# Recognizing a cysteine-rich surface on diphthamide biosynthesis protein 3

The surface covered by this antibody Fv is a patch of cysteine-bearing loops, flanked by short strands and the amino terminus of its target, eukaryotic diphthamide biosynthesis protein 3. None of these binders has been made or assayed, and every structure and binding effect is computed.

Target sequence: MSYDEVEIEDMQWNEDLKAFTYSCPCGDLFQITLEELKAGEDIAHCPSCTLYISVIYDPADFQDTEPKPPDIVPPMEPPTAVA

Starting Fv: VH: DVQLQESGPSLVKPSQTLSLTCSVTGDDILNTALSWIRKFPGNRLEYMGYVVSEDLPNYNPSLKSRISITRDTSKNQYYLDLNSVTTEDTATYYCANIGHSYWGQGTLVTVSA VL: DIVLTQSPATLSVTPGNSVSLSCRASQSIGRFLHWYQQKSHESPRLLIKAASTRLSGIPSRFSGSGSGTDFTLSINSVETEDFGMYFCQQIYTTISTFGGGTKLEIK

This is the structural model for those sequences.
């Protein structure tokens, strides 16, 4: 069972990780990469503990298809999530 | 700088309840989640369980009928209760945050008649 | 249950030489593996998280590698303060498990 459900708009983009991040109670960050989002993943795992969160987003925003280029969420709210 | 400190009795008789406290100091992390780990003689480590919130206790299935992990956020304390102990519960008991970057010093609990 | 098998059980090394410690998981755990050092009368110290990420303050002679089922902790040019027990831990399942440890001792 996930620790929380988080809308992707409430997560912070990290350019070095190529991932959206969100604060974990362990002191680390839940992470879901752009590649994972393109693959349809909706779980952001913590690299330090066993907790995870469900990420709520529109899959169409990360579709990488020829007829319709995806809107990549990271350009909309960069670098405040990068330390 | 976060500090964790285990406290409680060092000797418990078989069939009794082992009760330990983990005190957290030096940080204002109010939503810190904490785990209990024990190390048996012979260097075997066992993850006992953790608590993140009142709604999400997670226990090792091997202990689940005997273990309780609780907390009092107003005191920055976490508690371990292990019921019906036997000599096989003799171990050094540690508390650690769930990311395992901060550990207490550990407390040896001997279960002996 | 995910079993972590560490080998060798004991590794004797002359300071200045390099070593590799193995941890093998009974099923794939991705990169969800931690490495710890524990010296006598001390608490475990987290060295490496998520297979390869060294924690702040850990000397660069420690490195981790691997994914899936096979993981390695490498120590380049072992120093005398490095002797002690080393444990791996999987954080893939809600209740994690630890390996049996490798004792690193002076030759």
């Amino acid at each position: 069972m996930s620790y929380d459900e988080v809308e992707i708009e409430d997560m912070q983009w990290n350019e070095d990780l190529k991932a959206f991040t969100y604060s974990c109670p362990c002191g680390d960050l839940f992470q879901i990469t752009l590649e994972e989002l393109k693959a349809g993943e909706d779980i952001a795992h913590c690299p330090s503990c066993t907790l995870y969160i469900s990420v709520i987003y529109d899959p169409a925003d990360f579709q990488d298809t020829e007829p319709k280029p995806p809107d990549i969420v990271p350009p909309m709210e960069p670098p405040t999530a990068v330390a | 700088d976060v500090q964790l400190q285990e406290s409680g009795p060092s000797l418990v008789k078989p069939s009794q309840t082992l009760s330990l406290t983990c005190s957290v100091t030096g940080d204002d992390i109010l939503n810190t989640a904490l785990s209990w780990i024990r190390k048996f003689p012979g260097n075997r480590l066992e993850y006992m369980g953790y608590v993140v919130s009142e709604d999400l206790p997670n226990y090792n299935p091997s202990l689940k009928s005997r273990i309780s992990i609780t907390r009092d956020t107003s005191k920055n304390q976490y508690y371990l209760d292990l019921n019906s102990v036997t000599t096989e519960d003799t171990a050094t008991y540690y508390c650690a945050n769930i990311g395992h970057s901060y550990w207490g010093q550990g407390t040896l609990v001997t279960v002996s008649a | 249950d995910i079993v972590l098998t560490q080998s060798p059980a004991t590794l004797s090394v002359t300071p200045g030489n390099s070593v590799s410690l193995s941890c093998r998981a009974s099923q794939s755990i991705g990169r969800f593996l931690h490495w710890y050092q524990q010296k006598s009368h001390e608490s475990p110290r987290l060295l490496i998280k998520a297979a390869s990420t060294r924690l702040s303050g850990i000397p660069s002679r420690f490195s981790g590698s691997g994914s899936g089922t096979d993981f390695t902790l490498s120590i380049n040019s072992v120093e005398t303060e490095d002797f002690g027990m080393y444990f791996c831990q999987q954080i893939y399942t809600t209740i994690s498990t630890f390996g049996g440890g490798t004792k690193l001792e002076i030759k």

The prefixes H: and L: mark the binder's heavy and light chains, each numbered sequentially and not by an antibody scheme. Residues without a prefix belong to the target.

In the starting model, H:I98 rests on C26, C49 and L51, while L:I91 lies along S48, C49 and T50. L:H34 hydrogen-bonds to the S48 backbone, and framework residue L:K49 bonds to S48 and forms a salt bridge with D28. Each round tests one or more swaps against the parent sequence, the best design up to that point.

## Round 1: H:G99→Y

For the H:G99→Y variant, we'd expect weaker binding than the parent's. This CDR-H3 glycine grazes C26, S48 and C49, and with tyrosine no reliable complex emerges. A large ring probably lacks room so near the target. The parent stays.

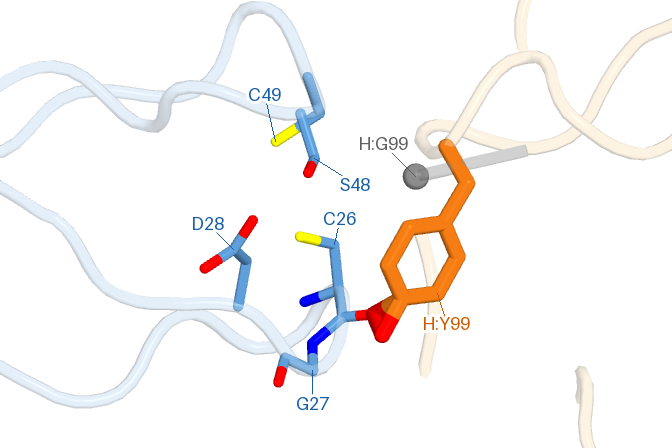
H:G99→Y near C26, D28, S48 and C49, with the old side chain gray, the new one orange and target residues blue. Dashes in these pictures mark polar contacts in a single prediction; the text goes by what most predictions agree on, which may be fewer bonds.

## Round 2: H:N97→F and L:I91→V

Together, H:N97→F and L:I91→V send predicted binding downward. In the parent, H:N97 of CDR-H3 brushes C26, and L:I91 of CDR-L3 covers S48 through T50. The variant has no dependable pose, and either the added ring or the shortened aliphatic chain could be responsible. Neither is kept.

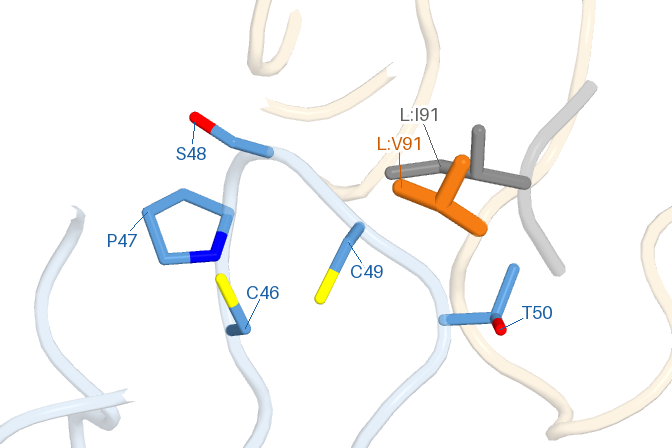
L:I91→V beside the target stretch from C46 to T50.

## Round 3: H:H100→F

With H:H100→F, modelled binding goes up sharply. The CDR-H3 histidine only skims S48, and phenylalanine skims both S48 and T50. Elsewhere, L:F32 gains packing on P47 and L:Y92 on H45. A nonpolar ring may help the chains settle around this loop, though its own light contacts hardly explain so large a gain. The variant becomes the parent.

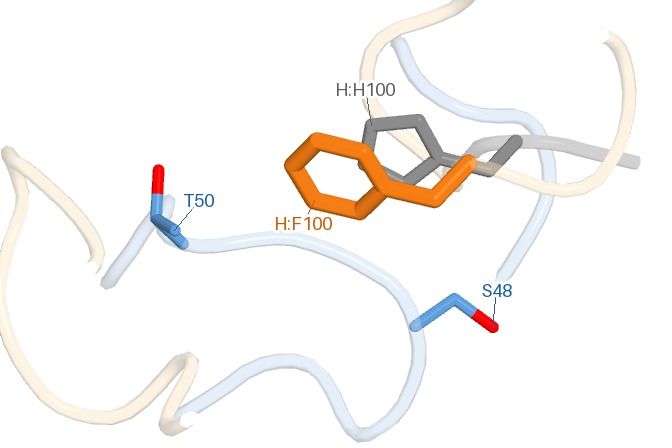
H:H100→F with S48 and T50.

## Round 4: H:Y50→R, H:F100→I, L:A50→V and L:I91→V

Were the binder to take on H:Y50→R, H:F100→I, L:A50→V and L:I91→V, the predicted result would be a large loss of binding. In the parent, H:Y50 of CDR-H2 lies against L51, H:F100 grazes S48 and T50, L:A50 of CDR-L2 meets P47, and L:I91 spans P47 through T50.

The swaps remove aromatic rings, introduce a charge and reshape small packing groups all at once. The model cannot place the variant reliably, and no single swap can be blamed. All are dropped.

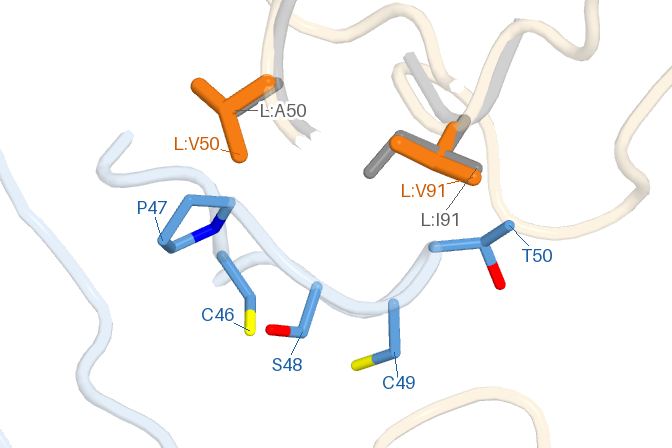
L:I91→V and L:A50→V near C46 through T50, with the variant laid onto the parent's pose.

## Round 5: H:I98→Y and L:Y92→Q

With H:I98→Y and L:Y92→Q in place, the binder is predicted to fall far short of its parent. The CDR-H3 isoleucine fits against C26, C49 and L51, and the CDR-L3 tyrosine leans on H45. The variant's placement is uncertain, so crowding at the first site cannot be separated here from loss of the ring at the second. The parent is retained.

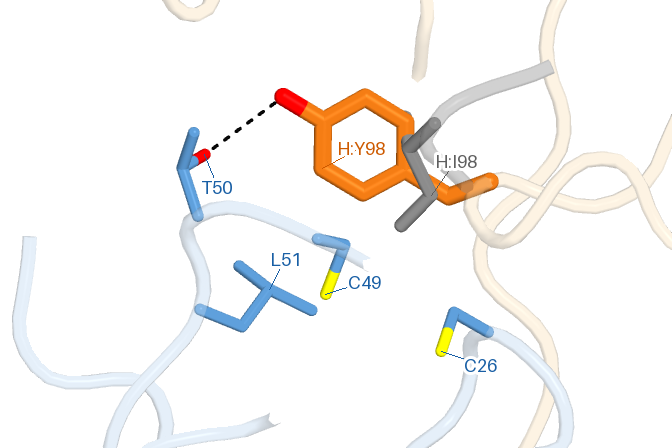
H:I98→Y among C26, C49, T50 and L51.

## Round 6: L:S96→I

According to the structural model, L:S96→I greatly decreases binding. Isoleucine presses on T50, which the CDR-L3 serine only brushes, and the pose shifts. H:Y50 gains a hydrogen bond to T50 and H:L56 reaches M1, but packing is lost between H:V52 and P25, L:A50 and P47, and L:Y92 and H45. The extra bulk seems to buy local contact at the expense of the wider fit. Serine stays.

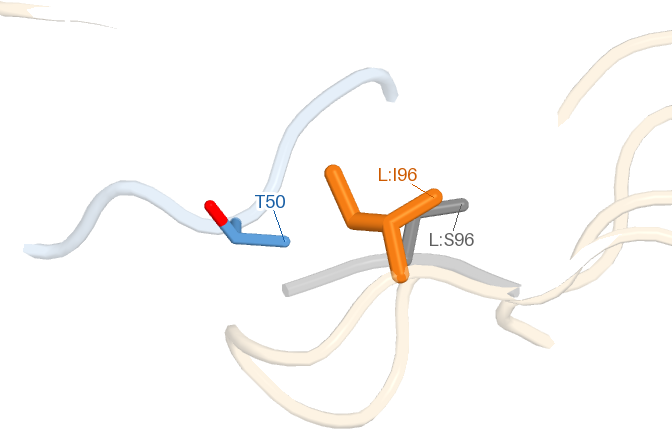
L:S96→I beside T50, with the old binder laid onto the new pose.

## Round 7: H:D55→E

The H:D55→E variant should, by prediction, bind about as well as the parent. Neither acid makes steady target contact from this CDR-H2 position, so lengthening the side chain while keeping its charge plausibly matters little. The swap is not adopted.

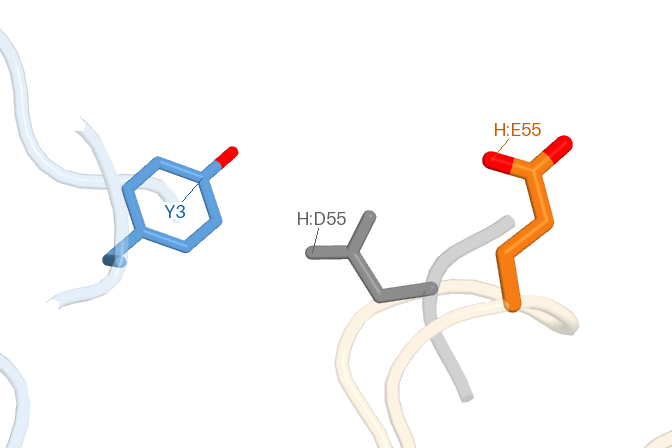
H:D55→E with Y3 nearby.

## Round 8: L:I91→N

For L:I91→N, the computed direction of binding is steeply downward. Isoleucine lines the loop from P47 to T50, whereas asparagine yields no trustworthy pose. An amide likely cannot replace that nonpolar surface and would be costly to bury without hydrogen-bond partners. Isoleucine remains.

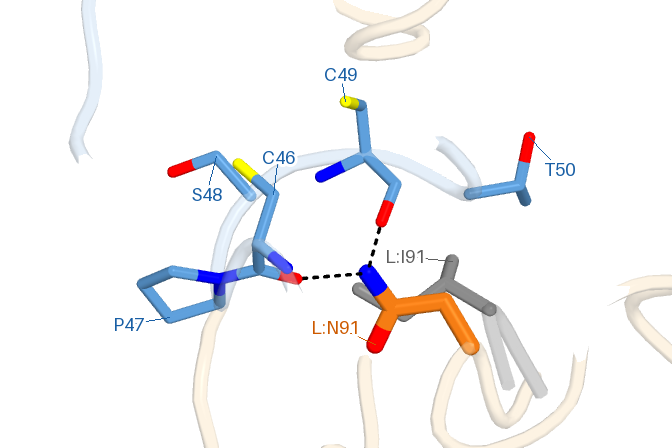
L:I91→N facing C46, P47, S48, C49 and T50.

## Round 9: L:Y92→L

With L:Y92→L, predicted binding stays roughly put. Tyrosine packs against H45, while leucine makes only glancing contact. The ring therefore appears dispensable, at least when another hydrophobic group replaces it. The parent keeps tyrosine.

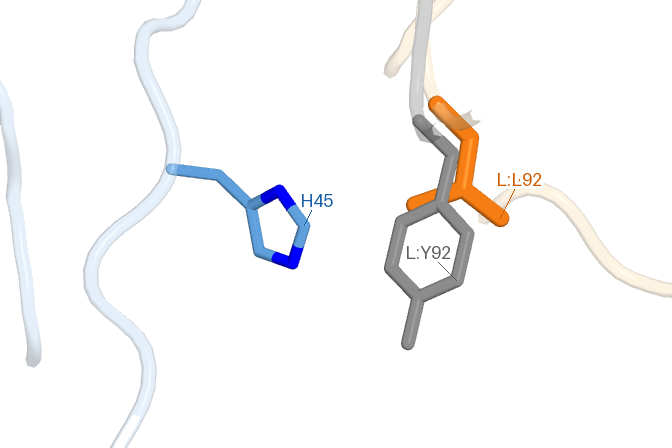
L:Y92→L next to H45.

## Round 10: H:I98→Y

Were the binder to take on H:I98→Y alone, we'd predict a severe loss of binding. Isoleucine's fit against C26, C49 and L51 gives way to an unresolved pose. This swap would thus suffice to account for round 5, probably because the long, rigid ring overfills the site. It is set aside.

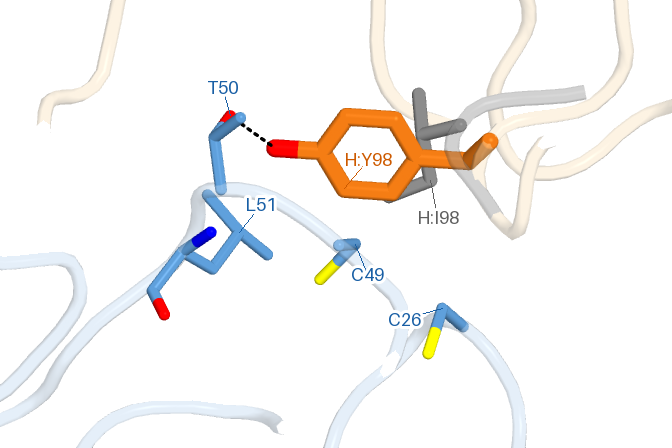
H:I98→Y against C26, C49, T50 and L51.

## Round 11: H:I98→T

Carrying H:I98→T, the modelled binder badly underperforms its parent. Threonine only grazes C26, S48, C49 and T50, replacing isoleucine's firm packing, while H:V52 trades P25 for L51. Threonine keeps the branched shape but is smaller and more polar. Taken with tyrosine, it suggests a site selective for both size and hydrophobicity. The parent stands.

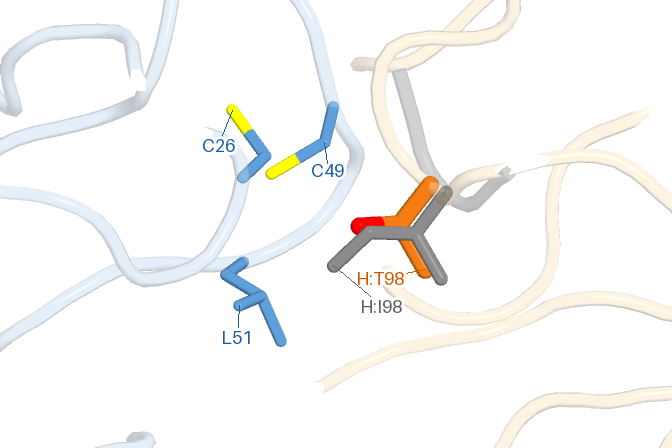
H:I98→T with C26, C49 and L51.

## Round 12: L:T94→L

In the model, L:T94→L increases binding. The backbone hydrogen bond from this CDR-L3 position to T50 survives, and leucine adds packing on M1, L51 and Y52. Its longer nonpolar side chain apparently reaches a hydrophobic patch that threonine leaves uncovered. This variant is the new parent.

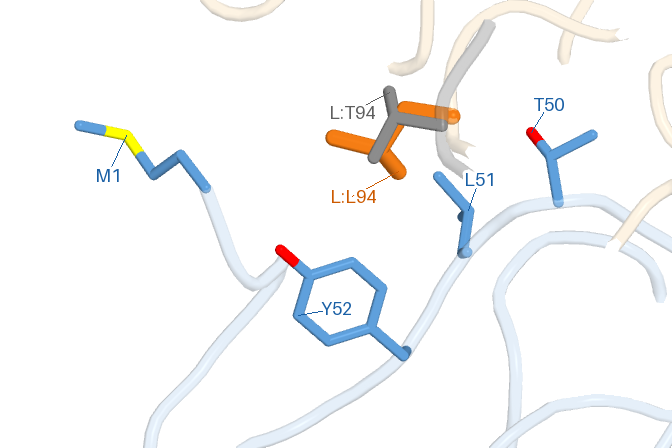
L:T94→L with M1, T50, L51 and Y52.

## Round 13: L:I95→D

For L:I95→D, we'd expect binding on par with the parent's. Neither residue steadily touches the target from this CDR-L3 position, which may be why a charge is tolerated. Next door, L:L94 exchanges its backbone bond to T50 for packing on the same residue. The swap is not carried forward.

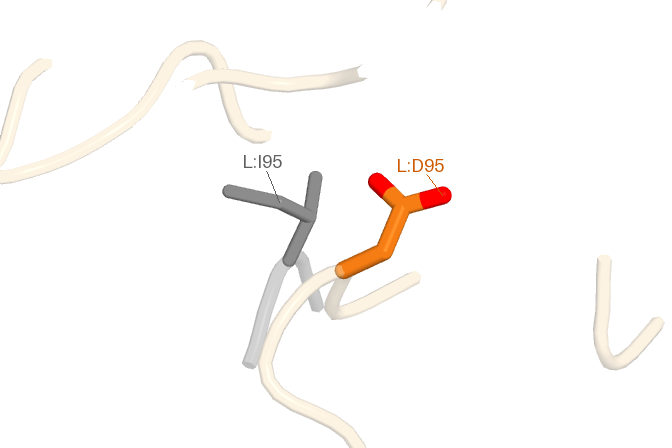
L:I95→D, with no target residue close enough to be drawn.

## Round 14: H:V52→I and L:F32→Y

The pair H:V52→I and L:F32→Y moves predicted binding upward. In CDR-H2, isoleucine rests on Y3 as valine does. In CDR-L1, tyrosine retains phenylalanine's packing on H45 and P47 and extends it to C46. Each swap modestly enlarges a group already in contact, which may tighten the fit, but their contributions cannot be separated. Both enter the parent.

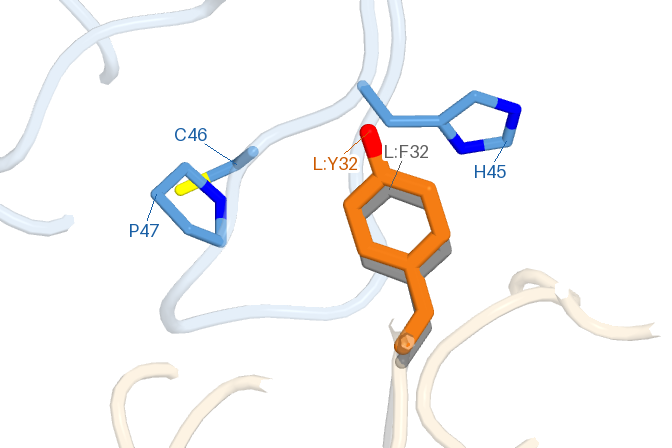
L:F32→Y alongside H45, C46 and P47.

## Round 15: H:A33→G, H:L56→N, H:G99→S and L:R31→I

With H:A33→G, H:L56→N, H:G99→S and L:R31→I, computed binding goes up. The first two sites, in CDR-H1 and CDR-H2, lack steady target contact before and after. H:S99 packs on C26 and S48, which glycine merely grazes. In CDR-L1, L:I31 gives up arginine's hydrogen bond to Q31 and only brushes it, while L:Y92 gains a backbone bond to H45.

Serine may fill a space too small for tyrosine, although the gain can be credited only to the set. All four are kept.

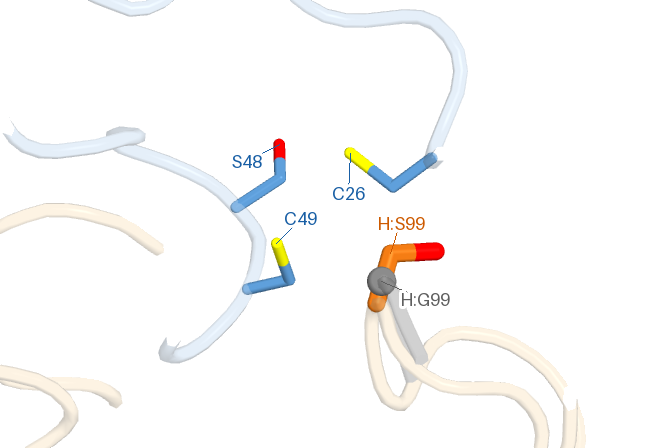
H:G99→S near C26, S48 and C49.

## Round 16: L:H34→W

Were the binder to adopt L:H34→W, a heavy loss of binding would be expected. The CDR-L1 histidine both packs on S48 and hydrogen-bonds to its backbone. With tryptophan, the model finds no convincing arrangement, perhaps because the larger ring crowds the loop and cannot reproduce the bond's geometry. Histidine is retained.

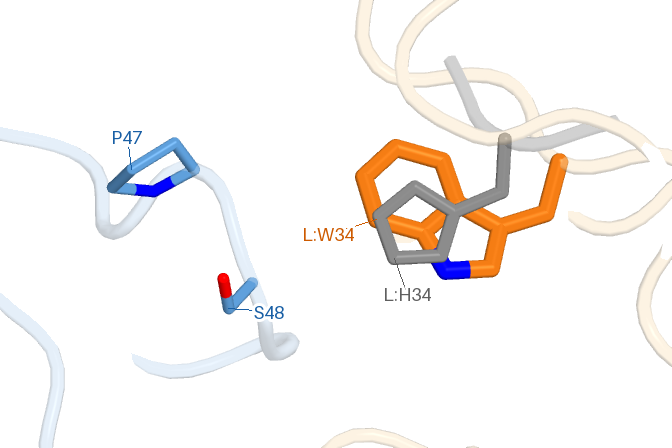
L:H34→W beside P47 and S48.

## The resulting complex

The best design is the round 15 variant, which also carries H:H100→F, L:T94→L, H:V52→I and L:F32→Y. It has a confidently modelled interface and is predicted to bind far better than the starting Fv.

Final Fv: VH: DVQLQESGPSLVKPSQTLSLTCSVTGDDILNTGLSWIRKFPGNRLEYMGYVISEDNPNYNPSLKSRISITRDTSKNQYYLDLNSVTTEDTATYYCANISFSYWGQGTLVTVSA VL: DIVLTQSPATLSVTPGNSVSLSCRASQSIGIYLHWYQQKSHESPRLLIKAASTRLSGIPSRFSGSGSGTDFTLSINSVETEDFGMYFCQQIYTLISTFGGGTKLEIK

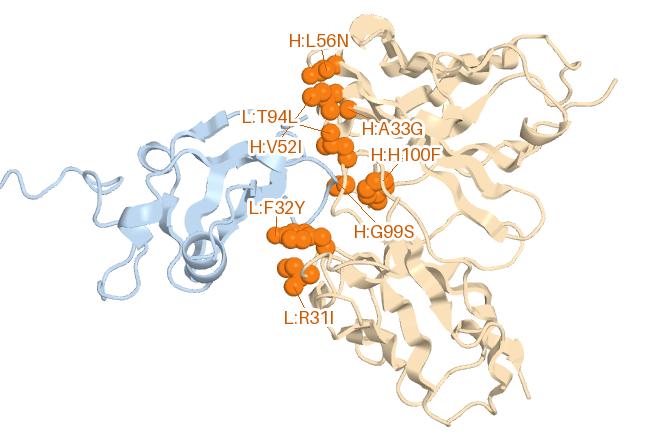
The whole final complex, with the target pale blue, the binder pale orange and side chains that differ from the start as orange spheres.

## What this target asks of a binder

The predictions favor a close fit around C26 and the loop from C46 to L51. Medium-sized aliphatic side chains carry the center, with H:I98 on C26 and L:I91 along P47 through T50. L:H34 and L:K49 supply polar partners for S48 and D28, although the lysine is never varied.

Around this center, the models favor phenylalanine at H:100 beside T50 and leucine at L:94 over M1, L51 and Y52. H:Y50 covers L51. H:I52 on Y3, L:Y32 on H45 through P47 and the small H:S99 also belong to the preferred fit, with support only from combined swaps. H:55, L:92 and L:95 tolerate the single replacements tried.

The predictions argue against bulky rings at H:98, H:99 and L:34, smaller polar residues at H:98 and L:91, and branched bulk at L:96. Added size appears useful where it reaches uncovered surface without displacing the binder from the central loop.